# Fitting a helical minibinder to a cupin

A tryptophan sits in a loop near the end of our target, a cupin domain-containing protein from Rhodobacterales, with aspartates close by in the sequence. An 84-residue minibinder is modelled lying against this loop and the neighbouring strands and loops, making contact through two helices.

Target: MKFIKSGQAPRDPATGDLYVMGDIGAALLAGAPDTGQLDIYMVDFAAGARNRVHVHKNDQVLIGASGRGIVADATGERVMEPGDVAVIPAGHPHWHGATADSAFSHIAISTPGDEITIVDGDDRGAWGALPEGSDT

Starting binder: SEIEERIKELKEIIKELKKIRIELWKESVKLAEMTKKAEKDGDKELAERLEKMWKRVLKMFKNNNDAHAAAVRMVRELREELKK

In silico complex, binder last:
């Protein structure tokens, strides 16, 4: 049995095109060689940080761990708090991050062999870019 | 004014882009599902063809997001013109 206290896993800055919208970090909680069937991360977002709209080849589950976050798809945004669960099927475009006023962390669970495709526009804010109260 | 009418037309385009985005999302989920089933069944040739189709739908989804972002930017610019 391998036991990891959540506060003791090393956190590294998340890198790559997915993580360019604010301060985002990740810690591997479980993966090879300890398990060949699951990949589990703790992901941390500073207040206002979020990732880009993207798609996974494999199913993904997010579980809120601390603070207050947002999980969004084409139908809207949802606040995610500790203990909340988001099940994101393979092929489902989405983004997630922290609310403007709170940091946020979540567990991410997927399977080995996943592949991420970024599908946001060049403006990175395509979903929800036009404010509701801004017209004539 | 013509500026106000242009803004209205752009908002209708944004509305239609959002509707199309939902359909592209549904297609993406279906093709990803079909690709994984073909892989599980050992039909590597079908899985490869389905994955290529899925990647094309993802590109269509991204292009929809690009068009949406451009339309939003145009609305913002036209609103600034109205302030002059």
């Amino acid at each position: 049995m391998k036991f990891i206290k959540s506060g003791q896993a090393p956190r590294d800055p998340a890198t790559g095109d997915l993580y360019v919208m604010g301060d985002i970090g990740a810690a591997l909680l479980a993966g090879a060689p300890d398990t060949g069937q699951l990949d589990i991360y703790m992901v941390d977002f500073a207040a206002g940080a979020r990732n880009r709209v993207h798609v996974h080849k494999n199913d993904q589950v997010l579980i809120g761990a601390s603070g207050r976050g947002i999980v969004a798809d084409a139908t809207g945004e949802r606040v995610m708090e500790p203990g909340d669960v988001a099940v994101i099927p393979a092929g489902h475009p989405h983004w997630h991050g922290a609310t403007a006023d709170s940091a946020f962390s979540h567990i991410a669970i997927s399977t080995p062999g996943d592949e991420i495709t970024i599908v946001d526009g060049d403006d990175r804010g395509a979903w929800g870019a036009l404010p509701e109260g801004s017209d004539t | 004014s013509e500026i106000e009418e242009r803004i209205k037309e752009l908002k209708e385009i944004i509305k239609e882009l959002k509707k199309i985005r939902i359909e592209l999302w549904k297609e993406s989920v279906k093709l990803a599902e079909m690709t994984k089933k073909a892989e599980k069944d050992g039909d590597k040739e079908l899985a490869e063809r389905l994955e290529k189709m899925w990647k094309r739908v993802l590109k269509m989804f991204k292009n929809n997001n690009d068009a949406h972002a451009a339309a939003v930017r145009m609305v913002r610019e036209l609103r600034e013109e109205l302030k002059k």

Nothing here is measured: the structures are computed, and each effect on binding is a prediction drawn from the modelled interface. Every variant is built on and compared with the reference, the best design so far. Mutations are always in the binder.

## Lys62Trp

Does Lys62Trp weaken predicted binding? Yes, severely. In helix 2, Lys62 rests against the target's Val119 and forms a salt bridge with its Asp122. With tryptophan, no reliable binding pose emerges, so the new contacts are unknown. A bulky, rigid ring may not fit where a flexible chain does. Lysine stays.

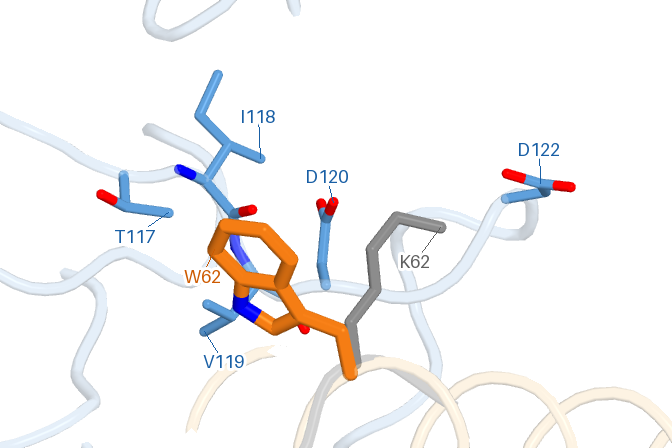
Lys62Trp laid onto the earlier design's pose near target Val119 and Asp122, with the old side chain gray, the new one orange and target residues blue. The close-ups each come from a single predicted structure, whose polar contacts are dashed; the description keeps to bonds found in a majority of the models.

## Trp54Phe

Is the target predicted to be held more firmly with Trp54Phe? No, about as firmly. Trp54, in helix 2, lies against the target's Val55, Lys57 and Gly91. Phenylalanine gives up Lys57 but keeps the others, which suggests that a smaller aromatic ring covers the essential surface. The reference is unchanged.

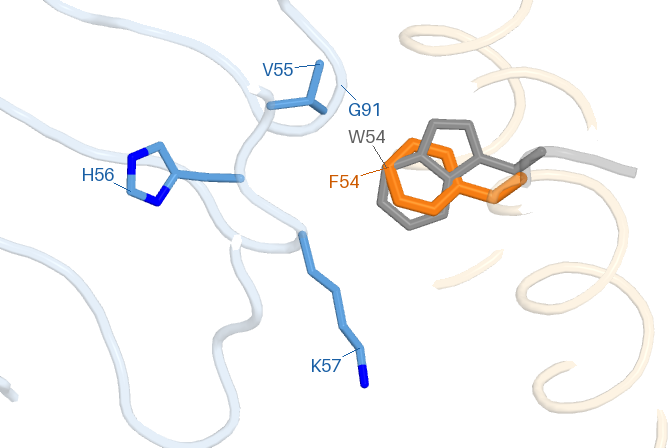
Trp54Phe beside target Val55, Lys57 and Gly91.

## Trp25Met

Which way does Trp25Met shift predicted affinity? Sharply upward. From helix 1, Trp25 touches the target's Thr75, His92 and Pro93 and hydrogen-bonds to His92. Methionine loses that bond and Thr75, keeps touching His92 and Pro93, and reaches Asp73 and Ala74. The binder's Ile22 also settles against target Ala74 and Thr75. A slim, flexible, nonpolar chain probably lets the helix seat better. This variant becomes the reference.

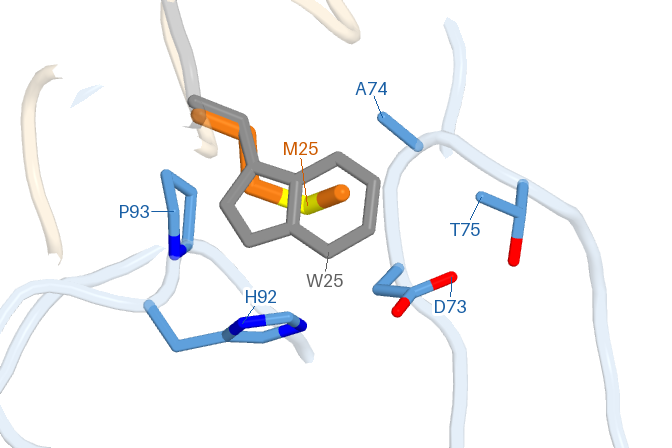
Trp25Met among target Asp73, Ala74, Thr75, His92 and Pro93.

## Ser28Ile

Good or bad for predicted binding: Ser28Ile? Very bad. Ser28, in helix 1, hydrogen-bonds to the backbone of the target's Gly91. Isoleucine cannot make that bond and leans on Pro93 instead, while the binder's Ala32 loses touch with target Ala90. The branched side chain likely crowds a spot suited to a small polar group. Serine stays.

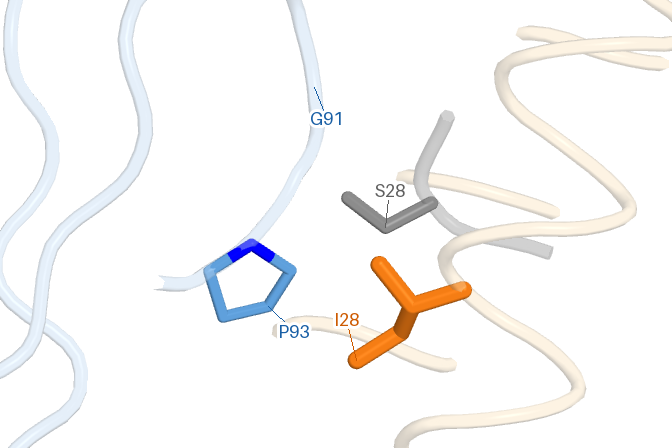
Ser28Ile next to target Gly91 and Pro93.

## Lys62Arg

Might Lys62Arg make this a weaker binder in the model? Not weaker, just equivalent. Arginine still lies against the target's Val119, though the salt bridge to Asp122 disappears. That bridge seems dispensable, so its loss alone is unlikely to explain the tryptophan result. The reference keeps lysine.

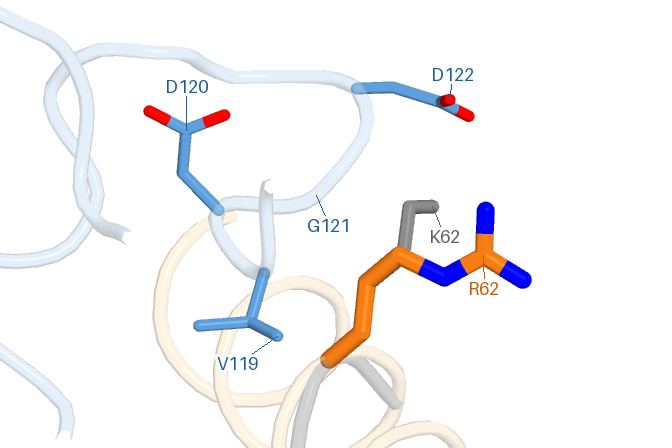
Lys62Arg near target Val119 and Asp122.

## Asp66His

Does Asp66His leave predicted binding intact? Yes, essentially untouched. Asp66, in helix 2, touches the target's Gly121 and hydrogen-bonds to the backbone of Asp122, despite their like charges. Histidine touches both residues and removes the repulsion, but the hydrogen bond goes, as does binder Lys62's salt bridge. These effects may cancel, and the mutation is set aside.

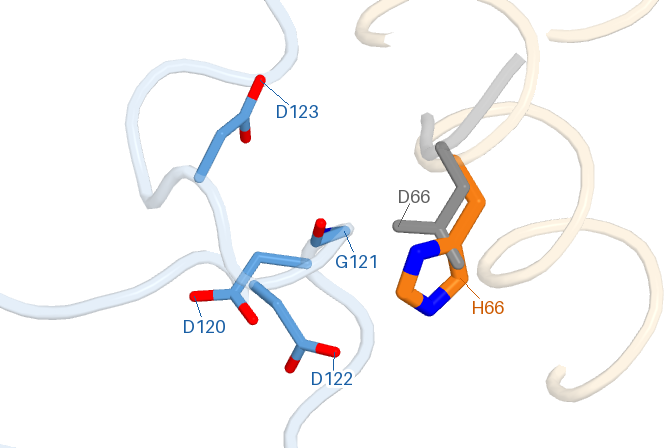
Asp66His alongside target Gly121 and Asp122.

## Val29Phe

Is Val29Phe expected to weaken binding? Yes, it is. Val29, in helix 1, sits against the target's His92, whereas phenylalanine meets Pro89 instead. The ring may be too large to occupy valine's place against the histidine. Valine stays.

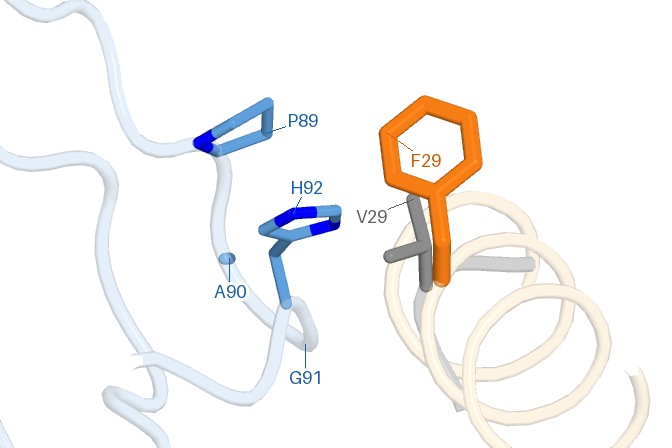
Val29Phe by the target loop running from Pro89 to His92.

## Met25Lys

Would Met25Lys give a firmer modelled grip than the reference? No, a far looser one. Lysine still touches the target's His92 and Pro93 but loses Asp73 and Ala74, and the binder's Ile22 comes away from target Ala74 and Thr75. Lysine is also slim and flexible, so methionine's advantage probably depends on being uncharged and easy to bury. Methionine stays.

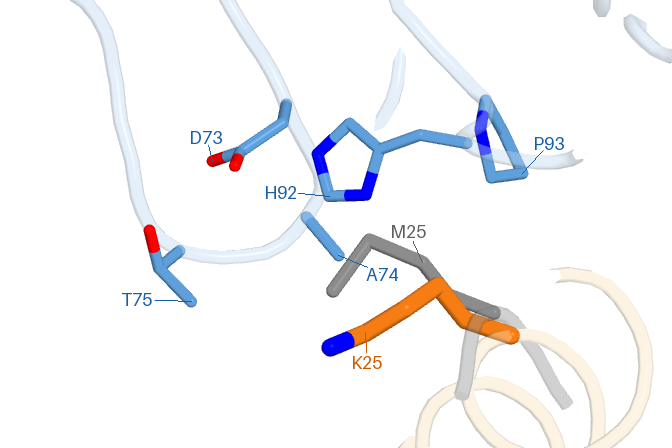
Met25Lys near target Asp73, Ala74, His92 and Pro93.

## Asn65Val

In which direction should Asn65Val move affinity? Neither; it is predicted to stay about level. Asn65, in helix 2, hydrogen-bonds to the target's Val119 backbone and to Trp127, and touches Asp120 and Ala126. Valine makes neither bond but nestles against Asp120 and Trp127. Nonpolar contact apparently makes up for the polar bonds. The reference keeps asparagine.

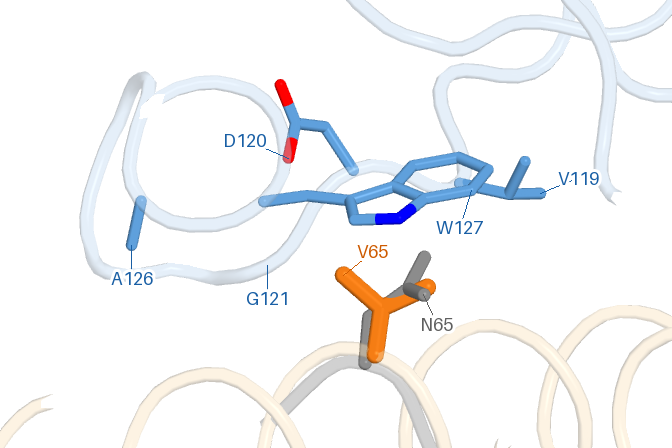
Asn65Val near target Val119, Asp120, Ala126 and Trp127.

## Trp54Asp/Asn65Ser

Is Trp54Asp/Asn65Ser good or bad for computed binding? Very bad. The model cannot place this binder with any confidence. Both helix 2 side chains shrink: aspartate replaces the ring covering target Val55, Lys57 and Gly91, and serine replaces the asparagine bonded to target Val119 and Trp127. Trading a large aromatic surface for a charge is a plausible cause, but neither mutation is tested alone. Both are discarded.

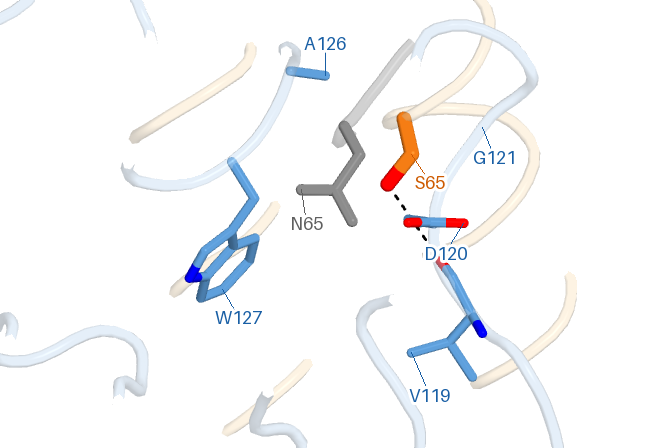
Asn65Ser, from the double variant, near target Val119, Asp120 and Trp127.

## Leu58Met

Does Leu58Met make for a weaker predicted binder? No, a comparable one. Leucine and methionine both reach from helix 2 to the target's Val55, Thr117 and Val119. This largely nonpolar patch seems content with either medium-sized hydrophobic chain. Leucine stays.

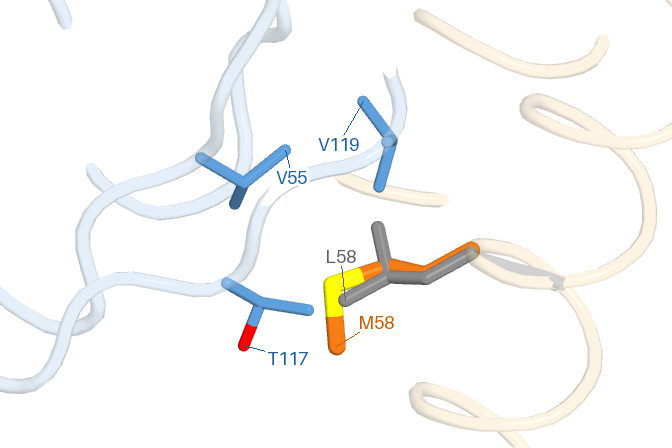
Leu58Met against target Val55, Thr117 and Val119.

## Ala70Lys/Val75Ile

Does predicted binding survive Ala70Lys/Val75Ile? Yes, and it improves. Neither helix 2 position touches the target consistently, before or after. Elsewhere, the binder's Lys11 gains contact with target Asp135. Added positive charge might suit this acidic region, or isoleucine might steady the binder, but the contacts do not explain the gain and neither mutation can take sole credit. Both enter the new reference.

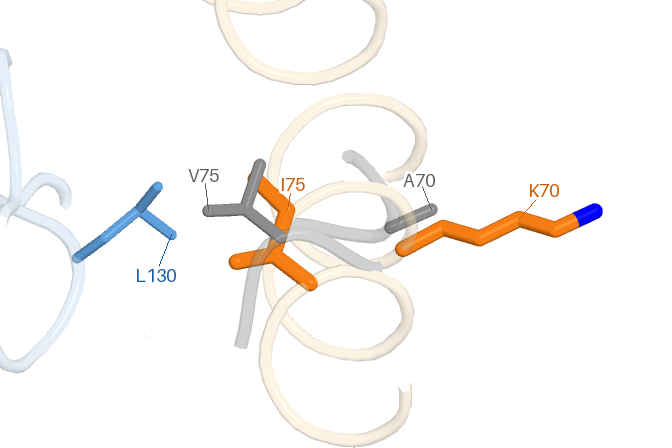
Ala70Lys/Val75Ile, with target Leu130.

## Met25Trp/Ile75Val

Does Met25Trp/Ile75Val weaken modelled binding? Yes, greatly. Both positions return to their starting residues. Trp25 regains the target's Thr75 and the hydrogen bond to His92 but loses Asp73, while Val75 touches target Pro131. The earlier single swap at position 25 suggests that tryptophan causes much of the drop, although valine's share is unknown. Met25 and Ile75 stay.

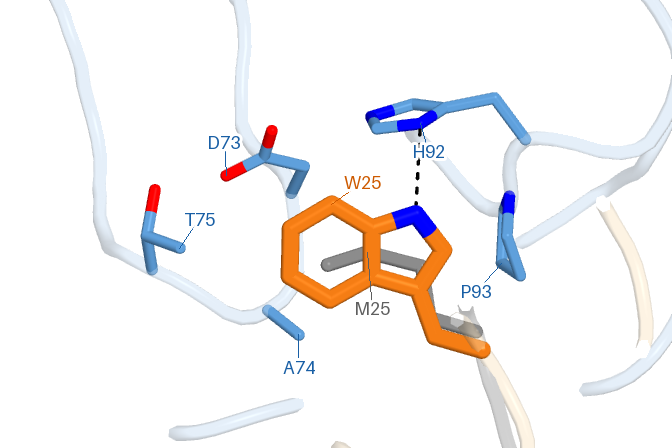
Met25Trp near target Asp73, Thr75, His92 and Pro93.

## Glu4Lys

Is the target expected to be bound more tightly with Glu4Lys? No, about as tightly. Position 4, early in helix 1, has no lasting target contact with either residue. Farther off, the binder's Lys55 gains a salt bridge to target Glu115, while its Lys11 and Lys18 lose target Asp135 and Thr136. Positive charge this far from the interface seems to offer little. Glutamate stays.

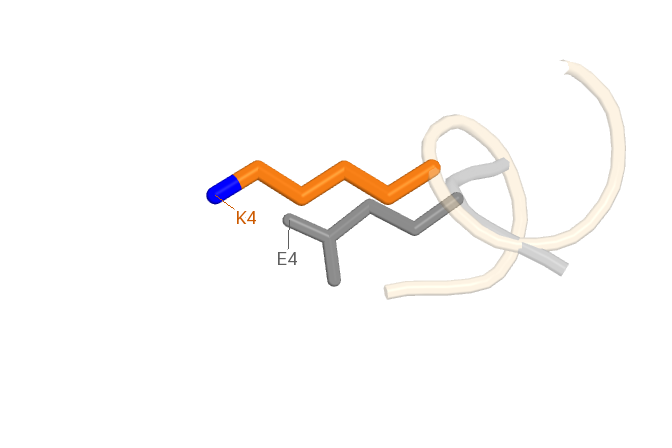
Glu4Lys, with no target residue close enough to be drawn.

## Lys62Arg on the updated reference

Where does Lys62Arg send predicted affinity now? Neither up nor down. This time arginine keeps both the contact with target Val119 and the salt bridge to Asp122, though it also approaches the target's like-charged Arg52. With or without the bridge, arginine appears interchangeable with lysine, which is retained.

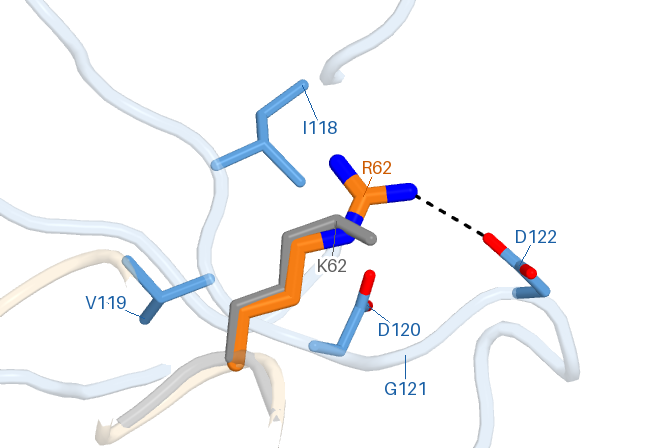
Lys62Arg beside target Val119 and Asp122.

## Asn65Met

Good or bad for expected binding: Asn65Met? Neither. Methionine gives up asparagine's hydrogen bonds to the target's Val119 and Trp127 and rests on Asp120. The binder's Arg21 and Phe61 also lose contact with that tryptophan. The contacts leave it unclear why this costs so little, but as with valine, the hydrogen bonds look optional. Asparagine stays.

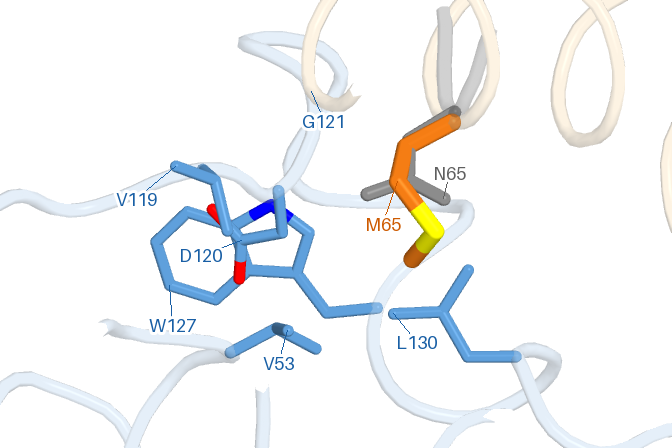
Asn65Met near target Val119, Asp120 and Trp127.

## What this target wants

The best design carries Trp25Met/Ala70Lys/Val75Ile. Its interface is modelled confidently, and it is predicted to bind far better than the start.

Final binder: SEIEERIKELKEIIKELKKIRIELMKESVKLAEMTKKAEKDGDKELAERLEKMWKRVLKMFKNNNDAHAKAVRMIRELREELKK

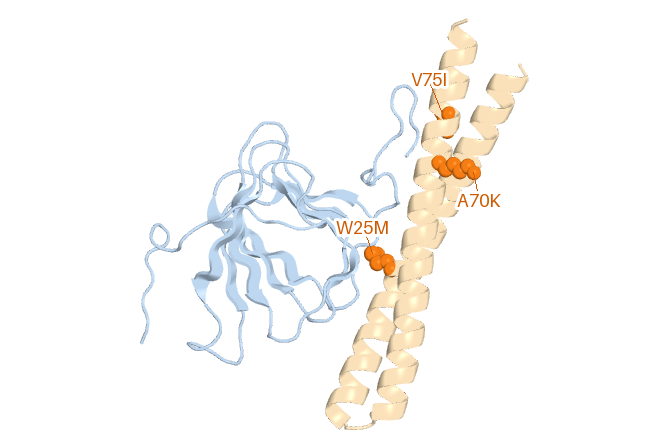
The final complex, with the target pale blue, the binder pale orange and side chains that differ from the start as orange spheres.

On helix 1, the predictions favor a close fit to the target's Asp73–Ala74 stretch and Gly91–Pro93 loop. That means flexible, nonpolar methionine at binder position 25, a small hydrogen-bonding serine at 28 and compact valine at 29.

On helix 2, they favor an aromatic ring at 54 and a medium hydrophobic chain at 58, both covering target Val55, with lysine or arginine at 62 against target Val119. Binder Phe61 touches target Pro93, Val119 and Trp127, but is never varied. Positions 65 and 66 tolerate losing their hydrogen bonds, and Lys70 and Ile75 are favored as a pair without steady contact of their own.

The predictions argue against extra bulk at 28, 29 or 62, tryptophan or lysine at 25, and combining Asp54 with Ser65. Overall, they reward side chains that fit the surface more consistently than they reward any single salt bridge.